# Side-chain replacements in a minibinder against a PqqD family chaperone

The target is a PqqD family peptide modification chaperone from Micromonospora, possibly a single domain of it.

Target sequence: MTTLNDDTILIRGLDVTARRGEAAVEFTESAKDGILLETLMGRYVLDSDAVVPWLLVDGRRTVGQVLDGVAEQSGRPLEEVRQPTYELFRQLQEFGLLTEATPADIAVLTRP

Starting binder, 66 residues: SPFDEKEAVEKMMEYVKPDADPKLIGILISAVLKEAETEEEAIALFREKNAIYQARLDAKKAKAAQ

A model of the two together, with the target as the first chain:
Amino acid sequence: MTTLNDDTILIRGLDVTARRGEAAVEFTESAKDGILLETLMGRYVLDSDAVVPWLLVDGRRTVGQVLDGVAEQSGRPLEEVRQPTYELFRQLQEFGLLTEATPADIAVLTRP
Amino acid sequence: SPFDEKEAVEKMMEYVKPDADPKLIGILISAVLKEAETEEEAIALFREKNAIYQARLDAKKAKAAQ
């Protein structure tokens, strides 16, 4: 599905490596307060504002649930976090860092 | 890596099924070794990635058998 909405479940790309703190700074200082992502296609730095949204995406939460979590953890109203988070997720989808979870993914991740 | 990668990989391979593509498994192993700070973390990350990979593979095989 090409349209991102609150019911979408996103999952991180399987080939994506995420490094934070000292491990990330060894590669670039700009990752100090964020996350360094590495794939077969290249390296990407998520700034500090992107950390919580990234960490909440787990192939189990819908985008709506991620937004609720971002608002809660930041102490900001949902309407303030919605648009920036959607823009972030669209960019991450474009780079293949996030994809829509398949039915098989969901079945594995929600098994009792 | 701050842990013995060879030992971690040996344990990860115990979860790999015979129908897995070795090249894709290598990509998953490489990703978790780069991300994890401990052997336990690396194995846990690999188990989840491998389970997702295997589920996708099983689904593809089921569809192809139609």

The target's site combines a strand-and-loop stretch from Ile11 to Arg19, nearby Glu38 and Thr99, and a helix carrying Ala104, Asp105, Val108 and Leu109. The binder meets it with its second and third helices. Nothing here is measured in a lab: structures and outcomes alike are computed predictions.

Each variant is compared with the working design, the best so far. Replaced residues always belong to the binder.

## Contacts along both binder helices

Variant 1 has lysine in place of Ala55, which rests against the target's Ala104 and Val108, and glutamine in place of Arg56, which forms a salt bridge with the target's Asp105. With these replacements, predicted recognition deteriorates sharply. No reliable pose emerges; lysine may crowd a tight spot, and glutamine cannot supply the charge pairing.

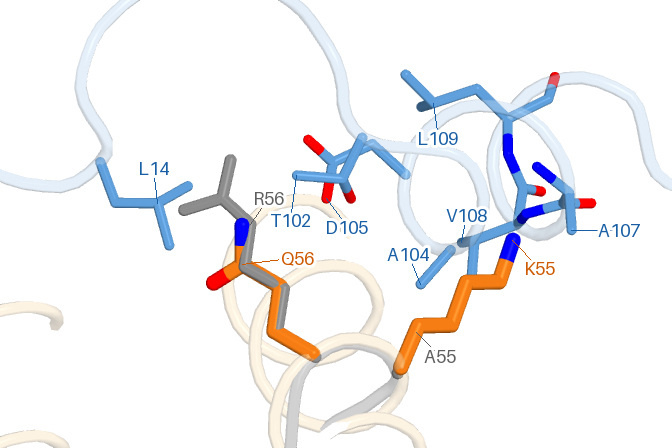
Lysine at 55 and glutamine at 56, laid onto the earlier pose near target Ala104, Asp105 and Val108, with old side chains gray, new ones orange and target residues blue. The close-ups each come from a single predicted structure, whose polar contacts are dashed; the text counts only contacts that most of the models share.

Variant 2 puts tyrosine in place of Phe3, which has no steady contact, leucine in place of Glu48, and glutamate in place of Ala59, which grazes the target's Ala104. Glu48 pairs with the target's Arg60 and lies against its Leu109. Introduced together, these produce a large loss in predicted binding. The pose becomes uncertain, possibly through the missing salt bridge or the added charge at 59.

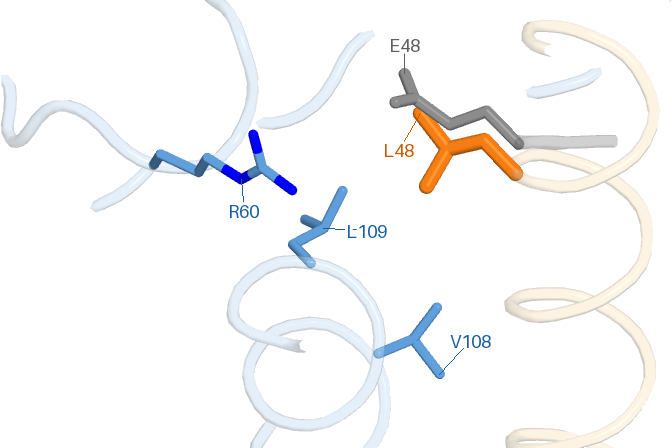
Leucine in place of Glu48, with target Arg60, Val108 and Leu109.

Variant 3 has serine in place of both Lys34 and Glu35. Lys34 lies along the target's Thr17 and Arg19, makes a backbone hydrogen bond to Arg19 and pairs with its Glu38; Glu35 touches the target's Ala18 and hydrogen-bonds to its backbone. The modelled binder becomes far less sticky. It finds no dependable placement, and serine is probably too short to reach these partners.

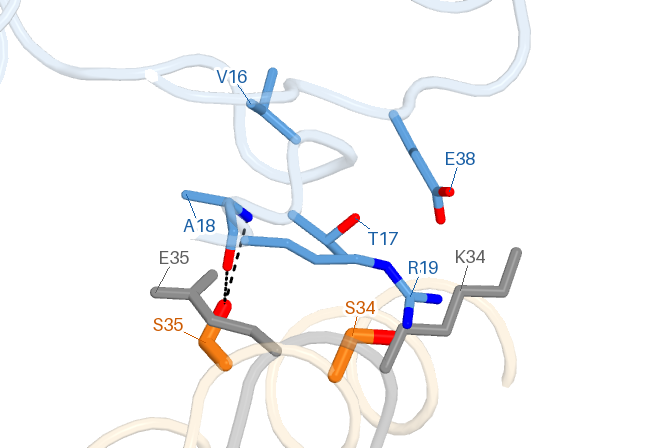
Serines at 34 and 35, with target Thr17, Ala18, Arg19 and Glu38.

Variant 4 carries threonine in place of Ala31, which makes a backbone hydrogen bond to the target's Thr17, aspartate in place of Glu35, the partner of target Ala18, and serine in place of Ala59, near target Ala104. Predicted binding drops steeply, leaving no clear pose. Aspartate keeps the charge but shortens the reach, one possible cause among the three changes.

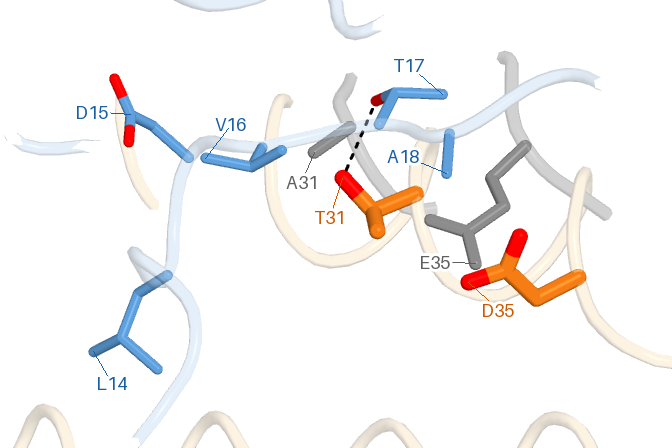
Threonine at 31 and aspartate at 35, with the target's Leu14 to Ala18.

Variant 5 pairs threonine in place of Ala31, beside the target's Thr17, with glycine in place of Ala55, against its Ala104 and Val108. The combination is predicted to favor complex formation and becomes the working design. Thr31 rests on the target's Asp15, without the earlier hydrogen bond, while binder Ile27 leaves Asp15 and Gly55 only brushes the target helix. Threonine may fill space by the loop, or glycine may ease the helices' approach. Threonine alone seems unlikely to explain variant 4.

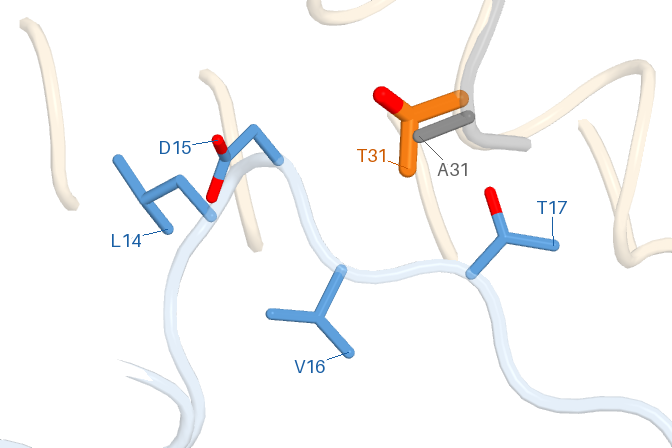
Threonine in place of Ala31, with target Leu14, Asp15, Val16 and Thr17.

Variant 6 has alanine in place of Gly55 and glutamate in place of Ala59, both in light contact with the target helix around Ala104. Recognition is expected to deteriorate greatly. The new residues touch the same partners just as lightly, so contacts offer no explanation. Glu59 also appears in variant 2, and repulsion from the target's Asp105 is conceivable.

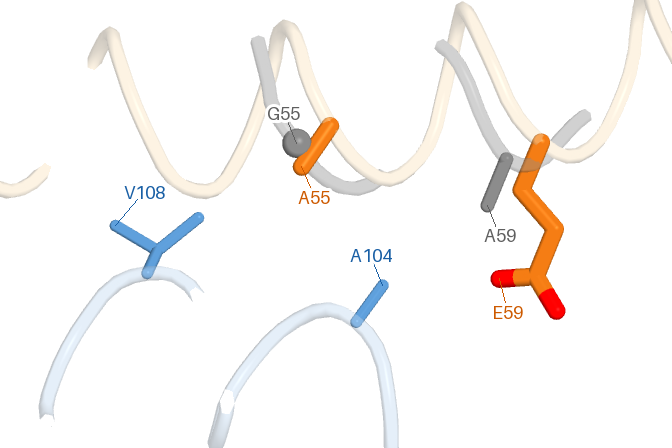
Alanine at 55 and glutamate at 59, with target Ala104 and Val108.

## The rim of the interface

Variant 7 introduces glutamate in place of Lys23, leucine in place of Ile29 and glutamate in place of Asp58. None of the old residues touches the target consistently. The set produces a gain in predicted binding and is carried forward. The new residues stay clear of the target too, but binder Ile27 returns to the target's Asp15. Leucine and glutamate suit helices better than isoleucine and aspartate, so the benefit may be indirect.

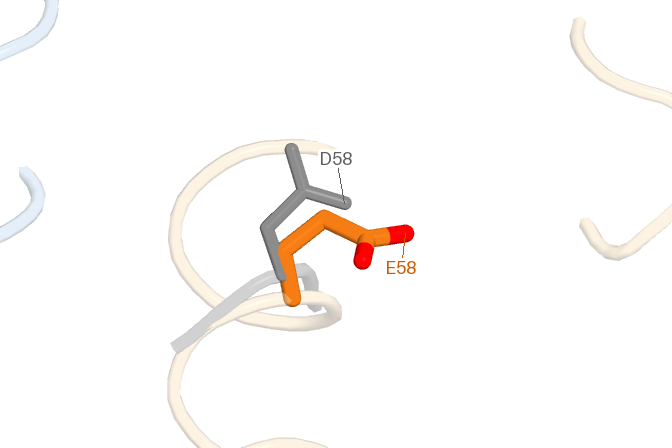
Glutamate in place of Asp58, with no target residue close enough to draw.

Variant 8 has aspartate in place of Leu24 and tyrosine in place of Ser30, neither of which has a lasting target contact. The pair renders the modelled binder stickier, and this becomes the working design. Neither newcomer engages the target steadily, yet binder Lys34 recovers its packing on the target's Arg19 and its salt bridge to Glu38, despite Arg19's like charge nearby. The second helix may be better seated.

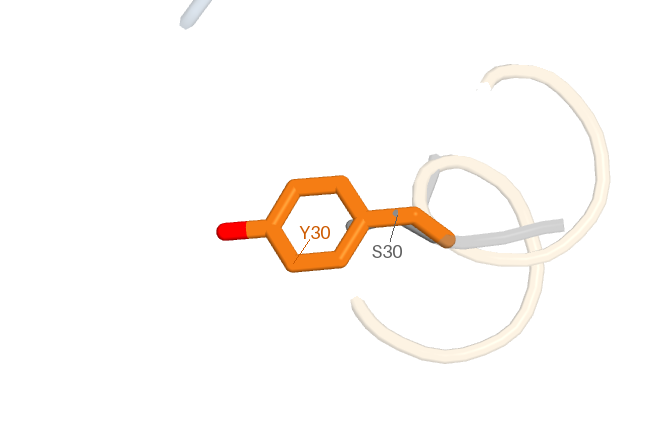
Tyrosine in place of Ser30, with no target residue close enough to draw.

## The target's strand, loop and neighboring helix

Variant 9 puts arginine in place of Lys34, the partner of target Glu38, and glutamate in place of Ile52, which nestles among the target's Ile11, Leu14 and Leu109. Computed binding drops heavily, and no trustworthy pose remains. Burying a carboxylate in that hydrophobic patch is probably costly, so arginine cannot be judged separately.

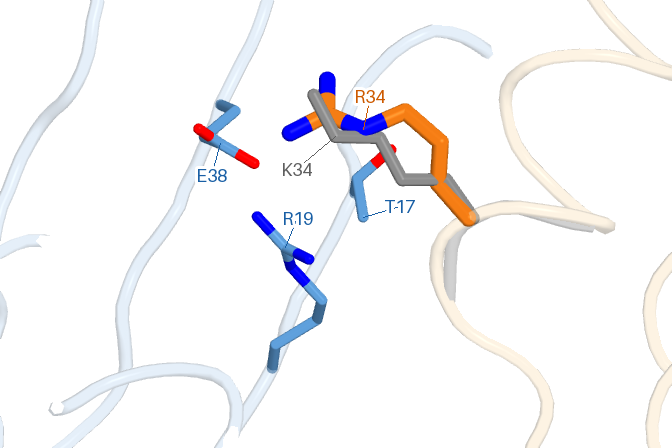
Arginine in place of Lys34, laid onto the earlier pose, with target Thr17, Arg19 and Glu38.

Variant 10 has phenylalanine in place of Lys34, valine in place of Lys49 and phenylalanine in place of Ala51. Lys34 pairs with the target's Glu38, Lys49 lies on its Leu14 and hydrogen-bonds to that backbone, and Ala51 skims its Val108. These replacements likely disfavor complex formation strongly. The pose is unresolved; hydrophobic side chains cannot reproduce the lysines' polar bonds, which may explain the loss.

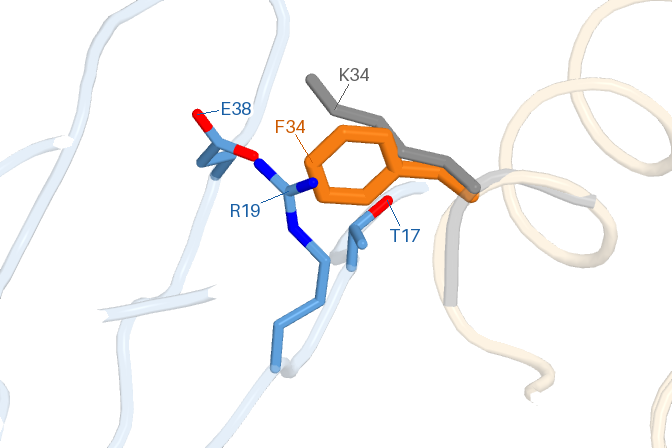
Phenylalanine in place of Lys34, laid onto the earlier pose, with target Thr17, Arg19 and Glu38.

Variant 11 carries isoleucine in place of Leu28, which sits on the target's Leu14, and histidine in place of Thr31, which now meets its Asp15 and Thr17. Predicted recognition deteriorates markedly. Yet His31 hydrogen-bonds to Thr17 and the Asp15 backbone and touches target Val16, whose backbone also gains a bond from binder Lys49. Meanwhile Ile28 nearly loses Leu14, and binder Lys34 slips off the target's Arg19. The added hydrogen bonds apparently fail to make up for poorer packing.

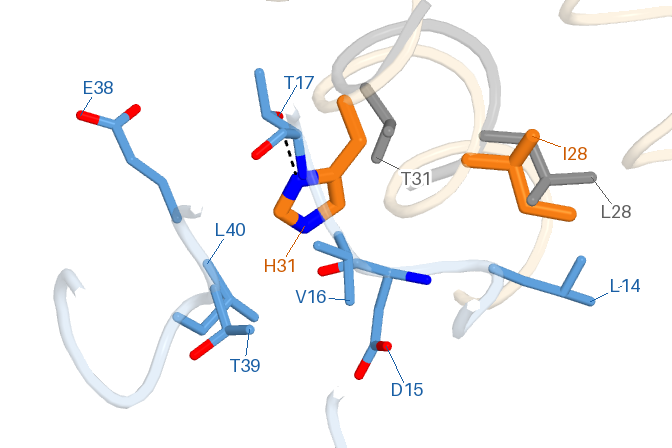
Histidine at 31 and isoleucine at 28, with the target's Leu14 to Thr17.

Variant 12 has glutamine in place of Glu35, bonded to the target's Ala18 backbone, and threonine in place of Arg56, paired with its Asp105. Together they produce a large predicted loss in binding, with no settled pose. Both positions lose their charge, and either could be responsible.

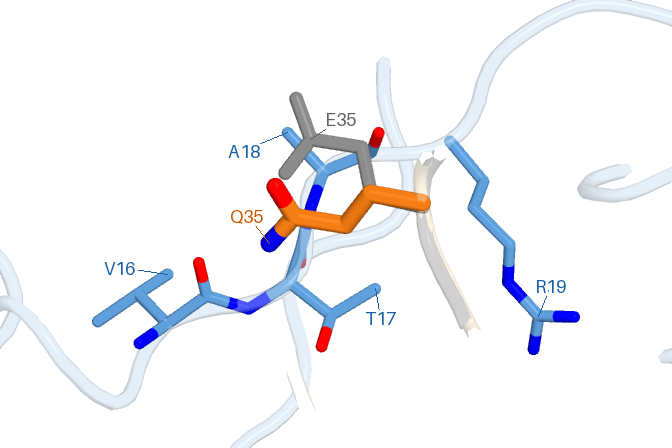
Glutamine in place of Glu35, laid onto the earlier pose, with the target's Val16 to Arg19.

Variant 13 uses valine in place of Lys49, on the target's Leu14, and lysine in place of Arg56, opposite its Asp105. The binder is predicted to be much less sticky and has no convincing placement. Retaining the charge at 56 is not enough here; valine's inability to bond to the Leu14 backbone, or lysine's different geometry, may be why.

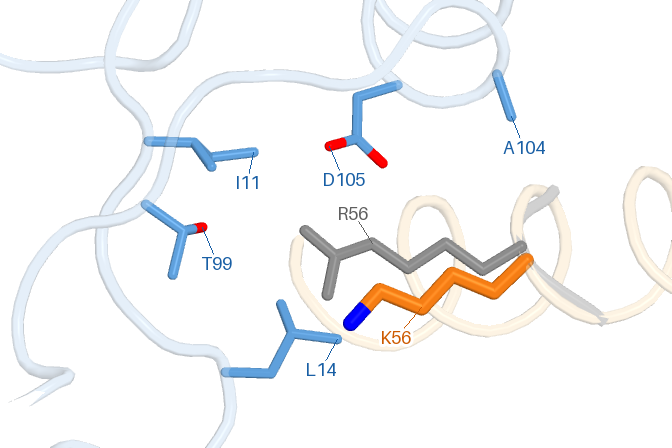
Lysine in place of Arg56, laid onto the earlier pose, with target Leu14, Ala104 and Asp105.

Variant 14 puts tryptophan in place of both Glu35 and Arg56, the partners of target Ala18 and Asp105. Expected binding drops a long way, and the pose is again indeterminate. Bulky neutral rings probably substitute poorly for these flexible, charged side chains.

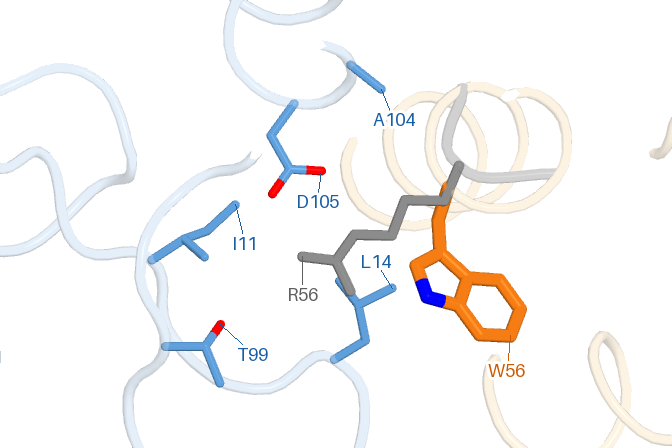
Tryptophan in place of Arg56, laid onto the earlier pose, with target Leu14, Ala104 and Asp105.

## The surface around Arg19 and Glu38

Variant 15 has tryptophan in place of Lys34, which spans the target's Thr17, Arg19 and Glu38, and threonine in place of Glu58, which has no steady partner. The pair is predicted to disfavor complex formation, though less severely than the other losses. Trp34 keeps only Arg19, while binder Arg56 adds packing against target Asp105. The ring may partly compensate for the missing salt bridge.

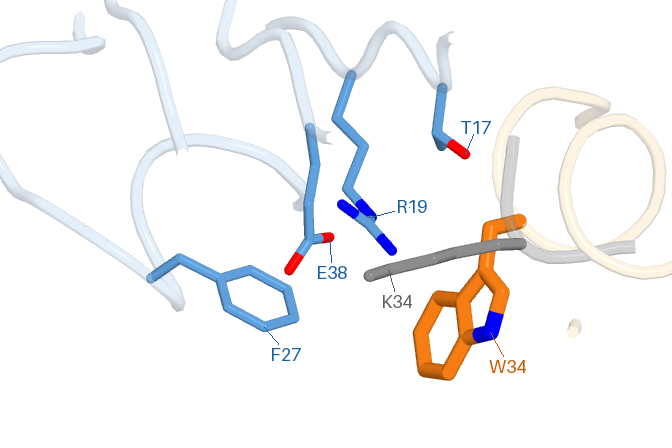
Tryptophan in place of Lys34, with target Thr17, Arg19, Phe27 and Glu38.

Variant 16 combines isoleucine in place of Lys34, paired with target Glu38, and serine in place of Gly55, close to target Ala104 and Val108. Modelled recognition deteriorates sharply. Ile34 covers Thr17 and Arg19 without the salt bridge, and Ser55 remains in faint contact. Binder Tyr30 gains a hydrogen bond to Arg19, Glu35 trades its Ala18 bond for a salt bridge with target Arg12, and Ile52 leaves target Ile11. This suggests a shifted, poorer fit.

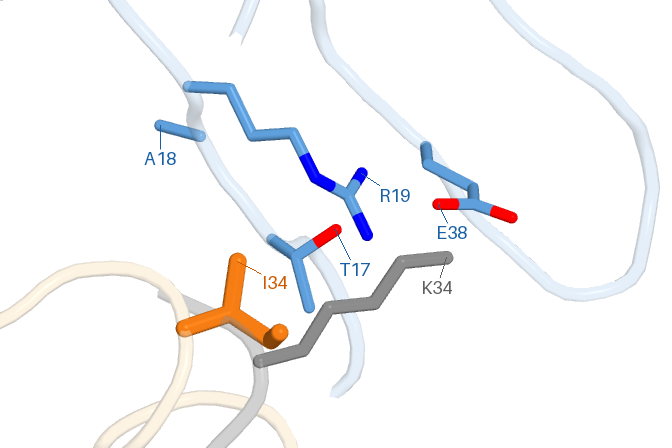
Isoleucine in place of Lys34, with target Thr17, Ala18, Arg19 and Glu38.

## What the target asks of a binder

The best design is variant 8, predicted to bind far better than the start, with a confidently modelled interface. It carries Glu23, Asp24, Leu29, Tyr30, Thr31, Gly55 and Glu58.

Final sequence: SPFDEKEAVEKMMEYVKPDADPEDIGILLYTVLKEAETEEEAIALFREKNAIYQGRLEAKKAKAAQ

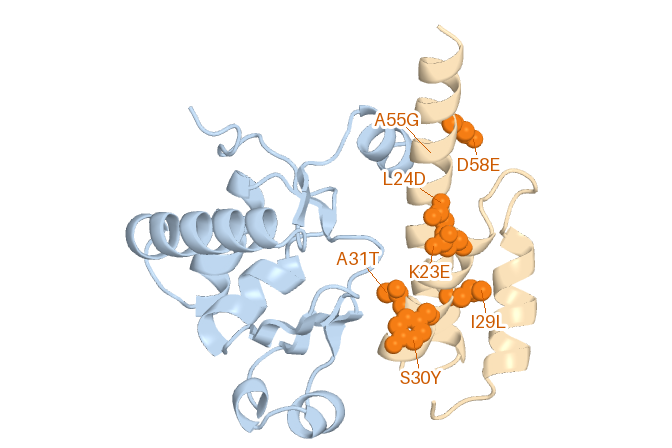
The final complex, with the target pale blue, the binder pale orange and side chains that differ from the start as orange spheres.

The predictions favor a hydrophobic center, with binder Leu28 on target Leu14 and binder Ile52 among target Ile11, Leu14 and Leu109. Binder Ile27 and a compact Thr31 cover the target's Asp15. Long charged side chains surround this center: binder Lys34 for target Glu38, Arg56 for target Asp105, and Glu35 and Lys49 for the target backbone at Ala18 and Leu14.

They favor keeping positions 55 and 59 small, as glycine and alanine, and avoiding charge at 52, histidine at 31, and shortened or hydrophobic substitutes for the charged anchors. Positions outside the contact surface also appear able to help. Every variant changes several residues, so these preferences remain inferences from combinations.